Q: There are two sequences to start from. The target, a Rieske domain-containing protein from an unclassified Candidatus Melainabacteria, reads: MISSSIKVCKINELPDGQSKCLRVNDKEVAVFNVKGKYYAIDNTCIHAGAPLNDGHIDEEKCQVICSWHGWGYDLATGKCVTHPRQDVFAGSYPVKILGDEIFIEIK
The starting binder, a nanobody of 119 residues, reads: QVKLQESGGGLVQPGGSLRLSCASSVPISSLRNMGWYRQAPGKQRELVAGILSDGGTAYADSVKGRFTISRDDAKNTVFLQMNSLTTEDTAVYYCNARLYVDDILRSYWGQGTQVTVSS
Where does the nanobody sit on the target?

A: Residues are numbered sequentially along each chain, not by an antibody scheme. No laboratory measurement of binding enters this discussion; structures and outcomes alike are computed. Rieske domains typically hold an iron-sulfur cluster, and the modelled site is a patch of strands, loops and a short helix.

In the starting design, the binder's CDR3 covers the strand side. Its Tyr100 lies over the target's Cys21, Leu22, Arg23 and Glu28, with a hydrogen bond to Glu28. Ile104 rests on Leu22, while Asp103 and Leu105 pair backbone to backbone with Arg23 and Cys21. Arg98 forms a salt bridge with the target's Asp54. From CDR1, Arg32 makes a salt bridge with Glu28, hydrogen-bonds to the backbone of Gly49 and touches Pro51, which Asn33 also meets. From CDR2, Leu52 sits against the target's Gly49 and Trp68, and Ala58 against Trp68, as does Leu47 from the framework.

Q: Take CDR2 first. What does p.Ala58Phe do?

A: Predicted binding stays about level, so the mutation is not carried forward. The binder's small Ala58 touches only the target's Trp68; Phe58 reaches both Trp68 and His69. In the same model, though, the binder's Arg32 loses its contact with the target's Pro51. The gain and the loss may roughly cancel.

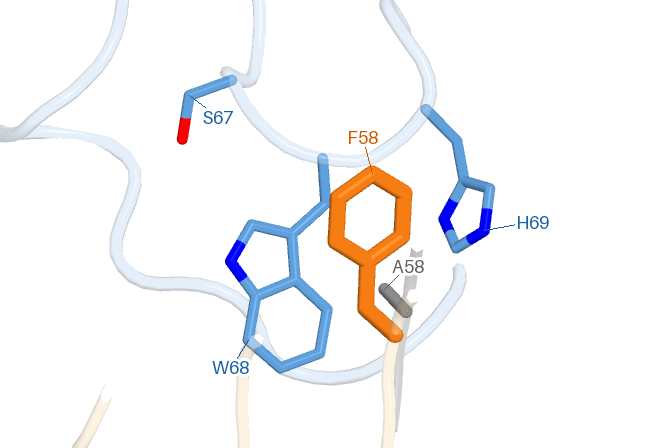
Close-up of p.Ala58Phe, with the old side chain gray, the new one orange and the target's Ser67, Trp68 and His69 in blue. Throughout, dashed lines are the polar contacts of just the one model drawn; only those that persist from model to model count as bonds in the text.

Q: And a triple mutant of the starting design: p.Ala58Phe with p.Arg98Lys and p.Ile104Tyr, the last two in CDR3?

A: This mutant is more likely to bind, by the model, and becomes the best design so far, so all three mutations are carried forward. Phe58 again covers the target's Trp68 and His69. Lys98 keeps the salt bridge to Asp54 and adds a contact with Pro51. Tyr104 still covers Leu22, as Ile104 did, and adds Val8, with a hydrogen bond to that residue's backbone. The larger side chain at 104 probably helps by covering more surface, but the three mutations arrive together. Since p.Ala58Phe alone changes little, the gain seems to need at least one of the others.

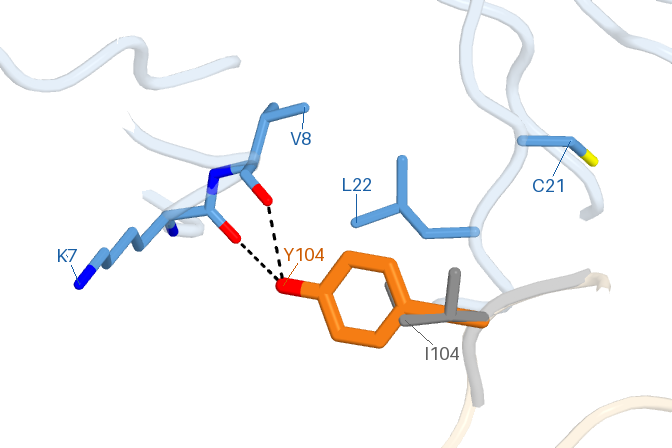
Close-up of p.Ile104Tyr beside the target's Lys7, Val8, Cys21 and Leu22.

Q: How does p.Tyr104Phe, which removes only the hydroxyl, compare with that design?

A: It makes next to no difference to predicted binding, and Tyr104 stays. Phe104 keeps the contacts with the target's Val8 and Leu22 and loses the hydrogen bond to the backbone of Val8. The aromatic ring therefore seems to matter more here than the hydroxyl.

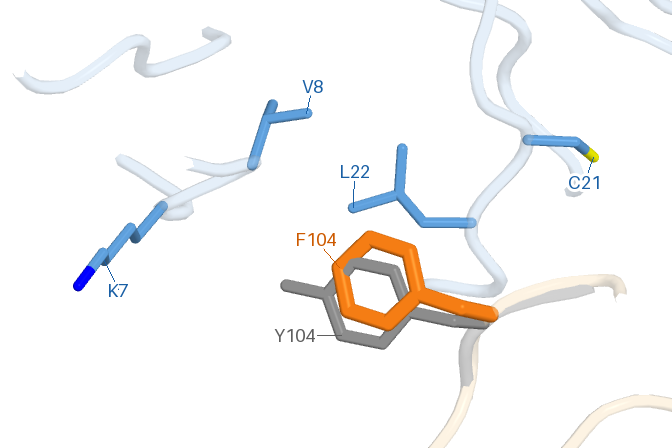
Close-up of p.Tyr104Phe beside the target's Lys7, Val8, Cys21 and Leu22.

Q: Back in CDR2, what about p.Phe58Leu?

A: The mutation is predicted to diminish binding severely, and Phe58 stays. The contacts don't explain this: Leu58 still meets the target's Trp68 and His69, just as Phe58 does. Losing an aromatic ring beside Trp68 and His69 is a possible reason, but a weak one, because the starting design has no ring at 58 either and gains little from p.Ala58Phe alone.

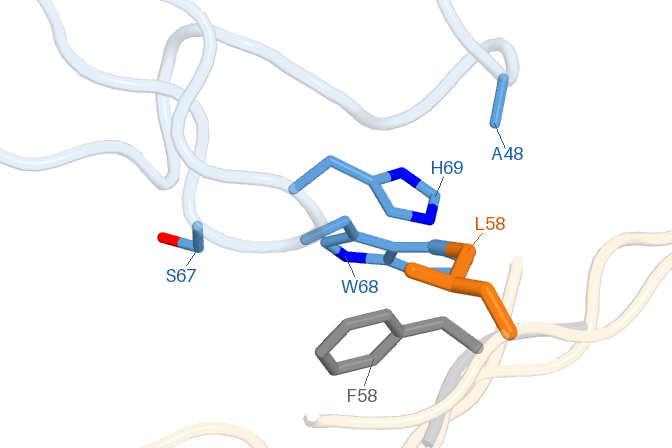
Close-up of p.Phe58Leu beside the target's Ala48, Ser67, Trp68 and His69.

Q: Two positions earlier in CDR2 is a glycine. What does p.Gly56Lys do?

A: By the model, this mutant is more likely to bind than the best design so far, and it takes that place. The contacts give little reason for it. Gly56 only grazes the target's Trp68, and Lys56 does hardly more, brushing Ala48 and Trp68. The mutation is the only change, so the predicted gain belongs to it, but its cause stays open.

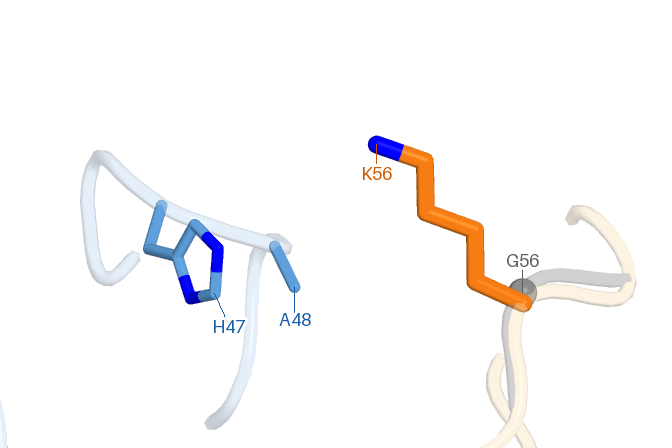
Close-up of p.Gly56Lys beside the target's His47 and Ala48.

Q: Now CDR1. What happens with p.Arg32Ser?

A: Predicted binding falls steeply, and Arg32 stays. In the best design so far, Arg32 forms a salt bridge with the target's Glu28, hydrogen-bonds to the backbone of Gly49 and touches Pro51. Serine is short and uncharged, so it cannot replace that salt bridge, which probably accounts for much of the loss. The model finds no trustworthy placement for this mutant, so its new contacts cannot be read.

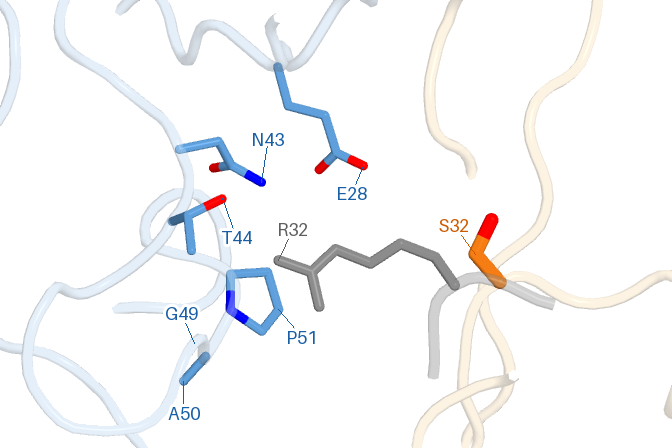
Close-up of p.Arg32Ser beside the target's Glu28, Asn43, Thr44, Gly49, Ala50 and Pro51.

Q: And its neighbor, with p.Asn33Glu?

A: This mutant is far less likely to bind, by the model, so Asn33 is kept. Asn33 is neutral and rests against the target's Pro51. Glu33 brings a negative charge close to the target's Asp54, also negative, and the two should repel. Other contacts go as well: Arg32 loses its hydrogen bond to the backbone of Gly49, Leu52 its contact with Gly49, and Phe58 its contact with His69.

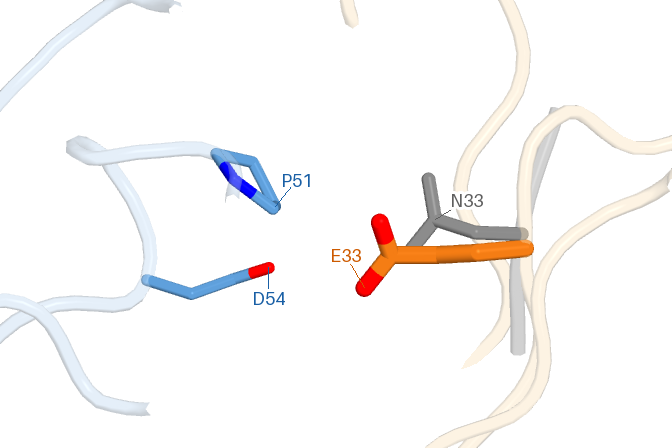
Close-up of p.Asn33Glu beside the target's Pro51 and Asp54, with the old binder laid onto the new pose.

Q: What if a charge goes into the middle of CDR2, with p.Leu52Glu?

A: A large drop in binding is predicted, and the best design so far is unchanged. Leu52 is a greasy side chain set against the target's Gly49 and Trp68. Glutamate puts a charge where a nonpolar group was resting on an aromatic one, and that is the likely problem. No reliable pose emerges for the mutant, so nothing can be said about where Glu52 goes.

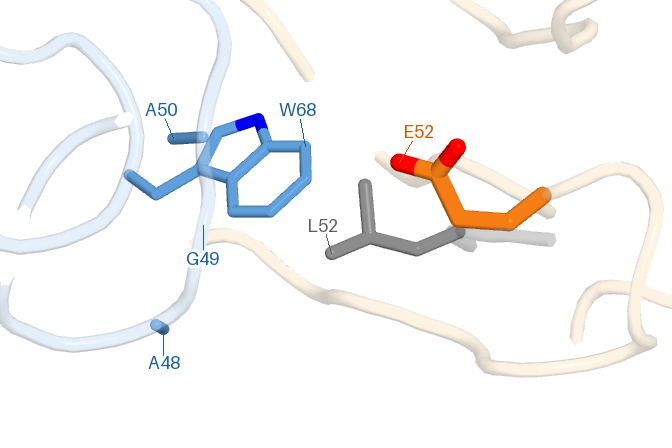
Close-up of p.Leu52Glu beside the target's Ala48, Gly49, Ala50 and Trp68.

Q: A gentler swap, then: p.Leu105Ile, near the end of CDR3?

A: It is predicted to diminish binding, and by a wide margin, so Leu105 stays. Leu105 pairs backbone to backbone with the target's Cys21 and also covers it with its side chain. Isoleucine has the same size and is just as nonpolar, but it branches closer to the backbone, so shape may be what matters. That is tentative, because the model has no dependable pose for the mutant.

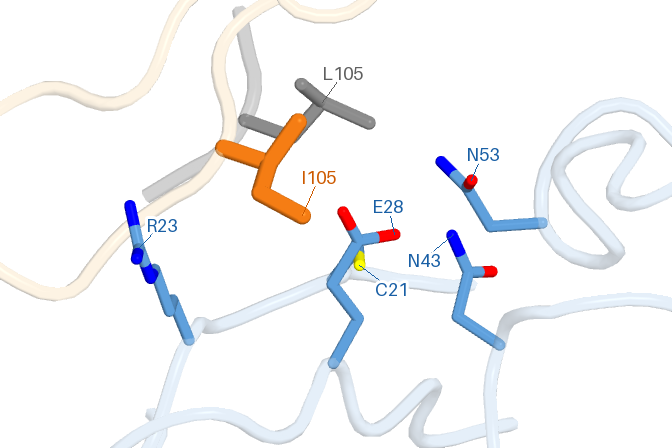
Close-up of p.Leu105Ile beside the target's Cys21, Arg23, Glu28, Asn43 and Asn53.

Q: Returning to residue 32, does p.Arg32Gln, longer than serine and still polar, behave differently?

A: No: this mutant too is much less likely to bind, by the model, and Arg32 remains. Glutamine can hydrogen-bond but has no charge, so the salt bridge with the target's Glu28 cannot form. Polarity alone does not seem to be enough here. Once more the predicted complex is too uncertain to show what Gln32 touches.

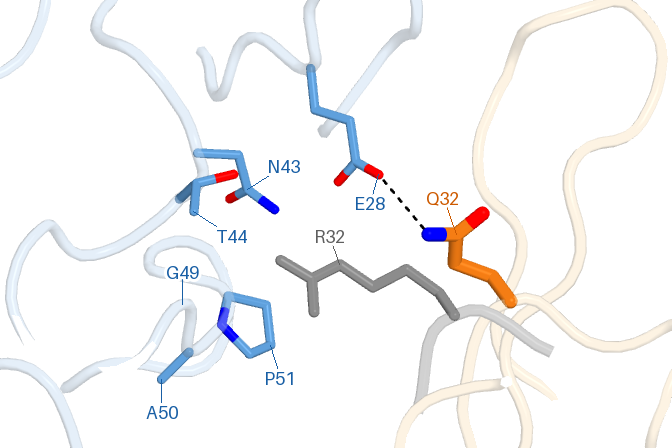
Close-up of p.Arg32Gln beside the target's Glu28, Asn43, Thr44, Gly49, Ala50 and Pro51.

Q: Consider a triple mutant: p.Leu52Gly and p.Phe58Leu in CDR2, with p.Tyr100Arg in CDR3.

A: Predicted binding is plainly worse, and none of the three is carried forward. The nanobody also settles in a different pose. Gly52 has no lasting contact with the target, and Leu58 moves to the target's Ser67 and Gly70. Arg100 gives up the patch of Cys21, Leu22, Arg23 and Glu28 for a hydrogen bond to Asn53 and a salt bridge with Asp54. The new charge pair evidently doesn't make up for what is lost, though the blame cannot be divided among the three mutations.

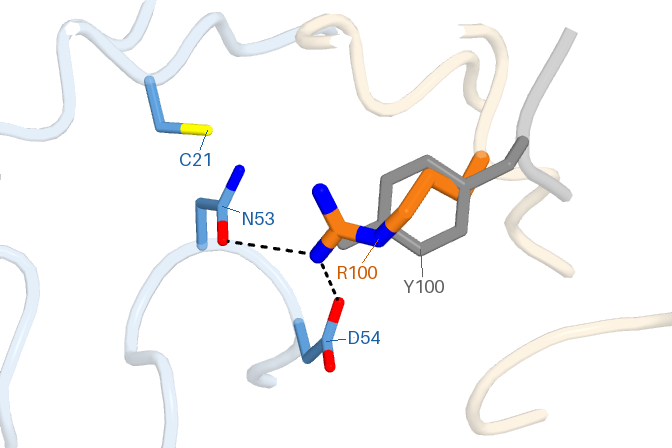
Close-up of p.Tyr100Arg beside the target's Cys21, Asn53 and Asp54, with the old binder laid onto the new pose.

Q: What does p.Tyr100Ser show by itself?

A: Binding is predicted to suffer badly, and Tyr100 stays. Tyr100 spreads over the target's Cys21, Leu22, Arg23 and Glu28 and hydrogen-bonds to Glu28. Serine keeps a hydroxyl but loses the ring, and is probably too small to cover that patch. The model gives no pose for it that deserves trust.

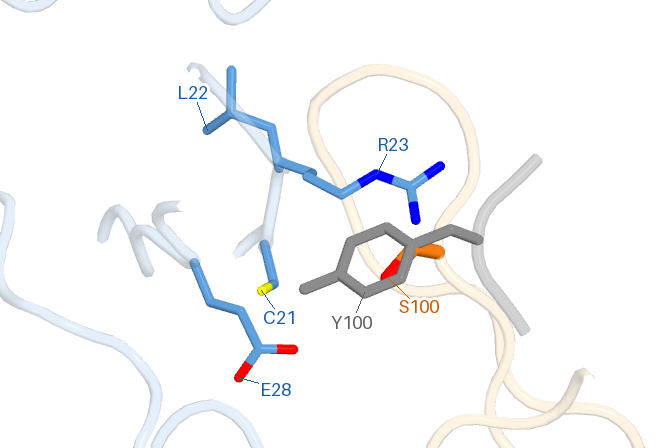
Close-up of p.Tyr100Ser beside the target's Cys21, Leu22, Arg23 and Glu28, with the mutant laid onto the earlier design's pose.

Q: At the start of CDR2, what about p.Gly50Pro?

A: The model makes this mutant less likely to bind, a clear loss though not among the heaviest, and Gly50 stays. Pro50 actually gains a contact, resting on the target's Trp68, which Gly50 only skims. Meanwhile the binder's Arg32 loses its touch on Pro51. Proline is also rigid where glycine is flexible, so a strained loop may outweigh the added contact.

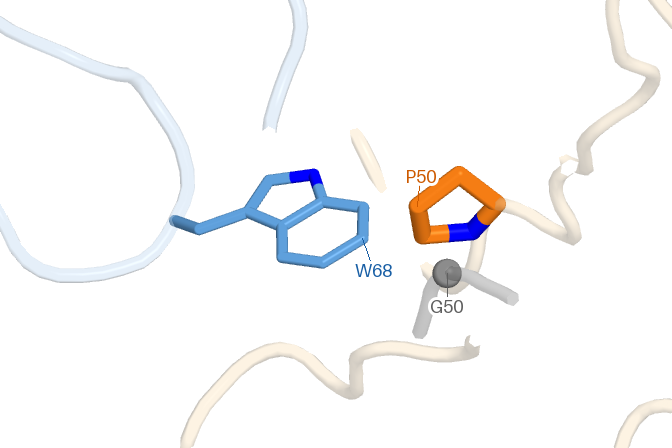
Close-up of p.Gly50Pro beside the target's Trp68.

Q: Another triple: p.Arg32Ile in CDR1, with p.Leu52Phe and p.Phe58Tyr in CDR2?

A: Predicted binding drops sharply, and the best design so far stands. No convincing pose comes out, so the new side chains have no readable contacts. What goes missing is clearer: isoleucine has no charge to pair with the target's Glu28. That likely contributes, since serine and glutamine at 32 each do great harm alone. The effects of Phe52 and Tyr58 cannot be separated from it.

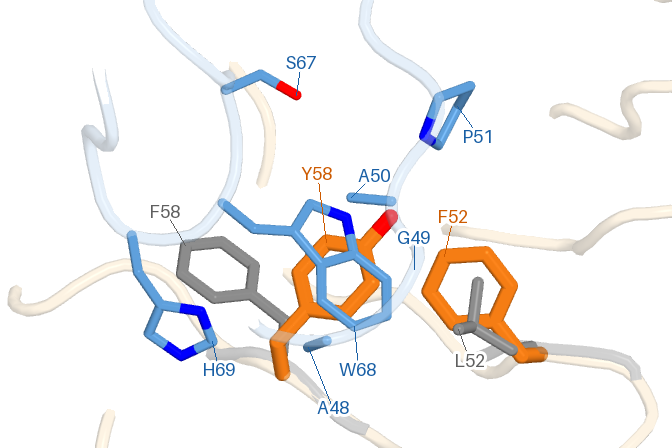
Close-up of p.Phe58Tyr and p.Leu52Phe beside the target's Ala48, Gly49, Ala50, Pro51, Ser67, Trp68 and His69, with the mutant laid onto the earlier design's pose.

Q: At residue 100, what about p.Tyr100Phe, which keeps the ring and drops the hydroxyl?

A: This mutation is predicted to boost binding, and the mutant becomes the best design so far. Phe100 still covers the target's Cys21, Leu22, Arg23 and Glu28, but the hydrogen bond to Glu28 is gone. Tyr104 also loses a hydrogen bond to the backbone of Lys7. On contacts alone this looks like a loss, so they don't explain the gain. One possibility is that a fully nonpolar ring suits the mostly buried spot better than one with a hydroxyl.

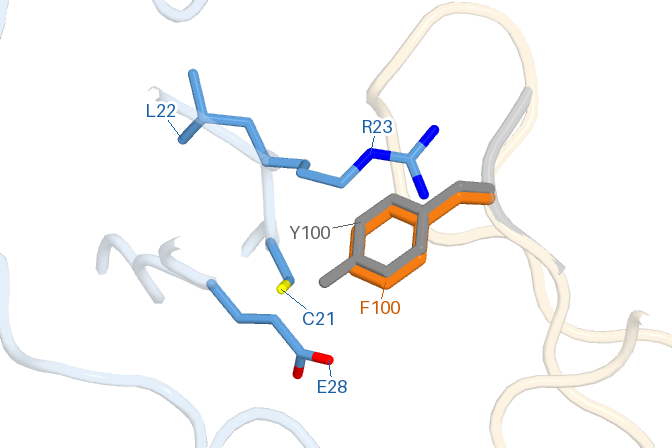
Close-up of p.Tyr100Phe beside the target's Cys21, Leu22, Arg23 and Glu28.

Q: What of p.Arg32Ile, p.Phe58His and p.Phe100Tyr together?

A: Together they make binding far less likely, by the model, and none is kept. Arg32 now touches the target's Glu28 and Pro51 as well as holding its salt bridge and its hydrogen bond to the backbone of Gly49. Isoleucine cannot form that salt bridge, a probable part of the loss. Tyr100 is an unlikely main culprit, having served in the previous best design. The share due to His58 is unknown, and the model offers no reliable pose to judge from.

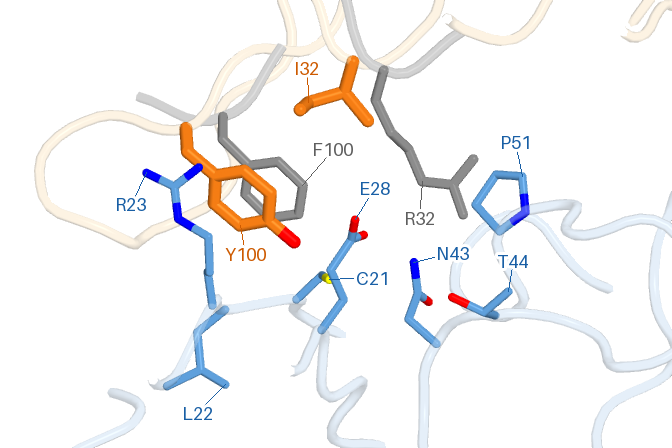
Close-up of p.Phe100Tyr and p.Arg32Ile beside the target's Cys21, Leu22, Arg23, Glu28, Asn43, Thr44 and Pro51.

Q: And p.Arg32Leu, with nothing else changed?

A: A heavy loss of binding is predicted, so Arg32 stays. Leucine has some bulk and could in principle rest on the target's Pro51, but it is nonpolar and leaves Glu28 without its partner. That missing charge is the likeliest reason, although the mutant's pose is too doubtful to confirm it.

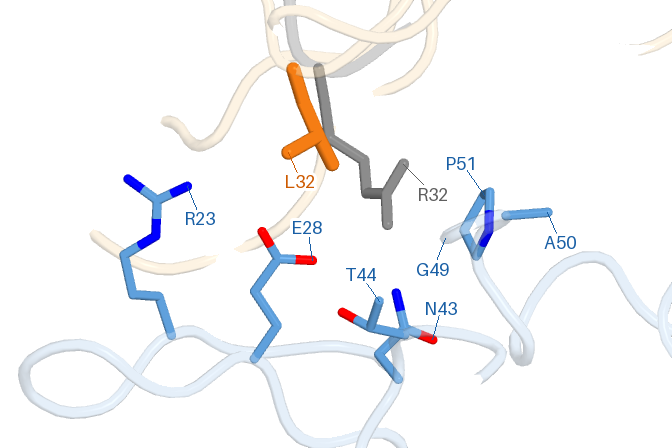
Close-up of p.Arg32Leu beside the target's Arg23, Glu28, Asn43, Thr44, Gly49, Ala50 and Pro51.

Q: Does p.Tyr104Phe read differently now that residue 100 is phenylalanine?

A: It doesn't: predicted binding is again much the same, and Tyr104 is retained. As before, the ring stays on the target's Val8 and Leu22 while the hydrogen bond to the backbone of Val8 disappears. In both settings that bond appears to add little.

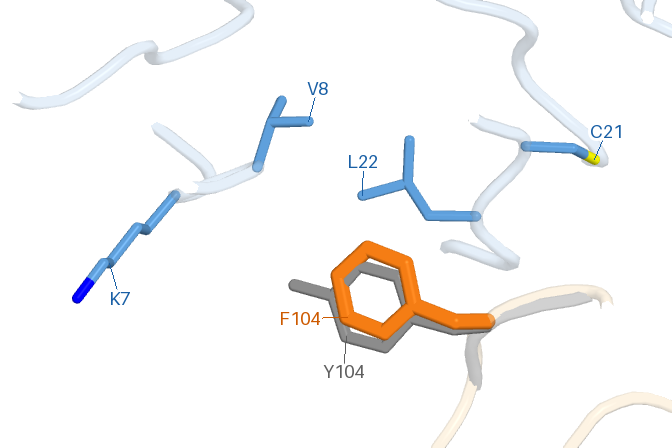
Close-up of p.Tyr104Phe, made in the design with Phe100, beside the target's Lys7, Val8, Cys21 and Leu22.

Q: What about an aromatic residue in CDR1, with p.Arg32Tyr?

A: The mutant is much less likely to bind, by the model, and the best design so far keeps Arg32. Tyrosine offers size, a ring and a hydroxyl, but no positive charge for the target's Glu28. That again fits a need for charge at this position, with the usual caution that no firm pose is predicted.

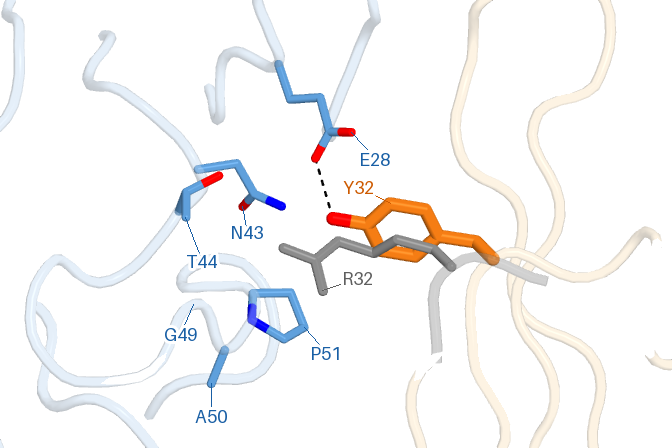
Close-up of p.Arg32Tyr beside the target's Glu28, Asn43, Thr44, Gly49, Ala50 and Pro51.

Q: Which design is the best overall, then?

A: It is the one carrying p.Gly56Lys, p.Ala58Phe, p.Arg98Lys, p.Tyr100Phe and p.Ile104Tyr, and the model makes it far more likely to bind than the starting design. Its predicted interface is confident, though whether it truly binds is unknown. Its sequence is: QVKLQESGGGLVQPGGSLRLSCASSVPISSLRNMGWYRQAPGKQRELVAGILSDGKTFYADSVKGRFTISRDDAKNTVFLQMNSLTTEDTAVYYCNAKLFVDDYLRSYWGQGTQVTVSS

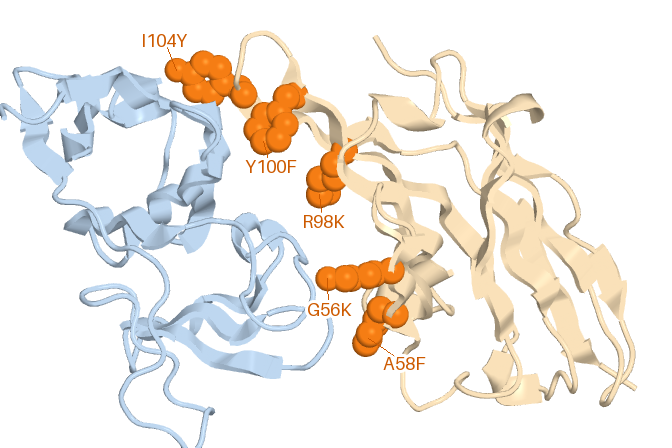
The whole final complex, with the target pale blue, the binder pale orange and the side chains that differ from the start shown as orange spheres.

Q: What does this target want from a binder?

A: The predictions favor, above all, an arginine at binder position 32, facing the target's Glu28, the backbone of Gly49 and Pro51. Serine, glutamine, leucine and tyrosine each fail there alone, so neither polarity, grease nor a ring seems to replace the positive charge.

At 100, they favor a flat aromatic side chain over the target's Cys21, Leu22, Arg23 and Glu28. Phenylalanine is preferred to tyrosine, and serine is to be avoided; arginine appears only in a poorer triple mutant. At 104, an aromatic ring against Val8 and Leu22 suits the site, with or without its hydroxyl, though the gain over isoleucine comes alongside other mutations. Leucine at 105 is worth keeping beside Cys21, since even isoleucine is predicted to do badly.

Around the target's Trp68, the predictions favor a nonpolar leucine at 52 and disfavor glutamate. Phenylalanine at 58 is the safer choice in the improved design, where leucine does badly, but the reason is unclear. Glycine at 50 is better left alone than made proline. Lysine at 56 helps for reasons the contacts don't show.

Near the target's Asp54, a positive charge at 98 makes sense: both arginine and lysine form the salt bridge, though their separate merits are untested. A negative charge at 33 is best avoided.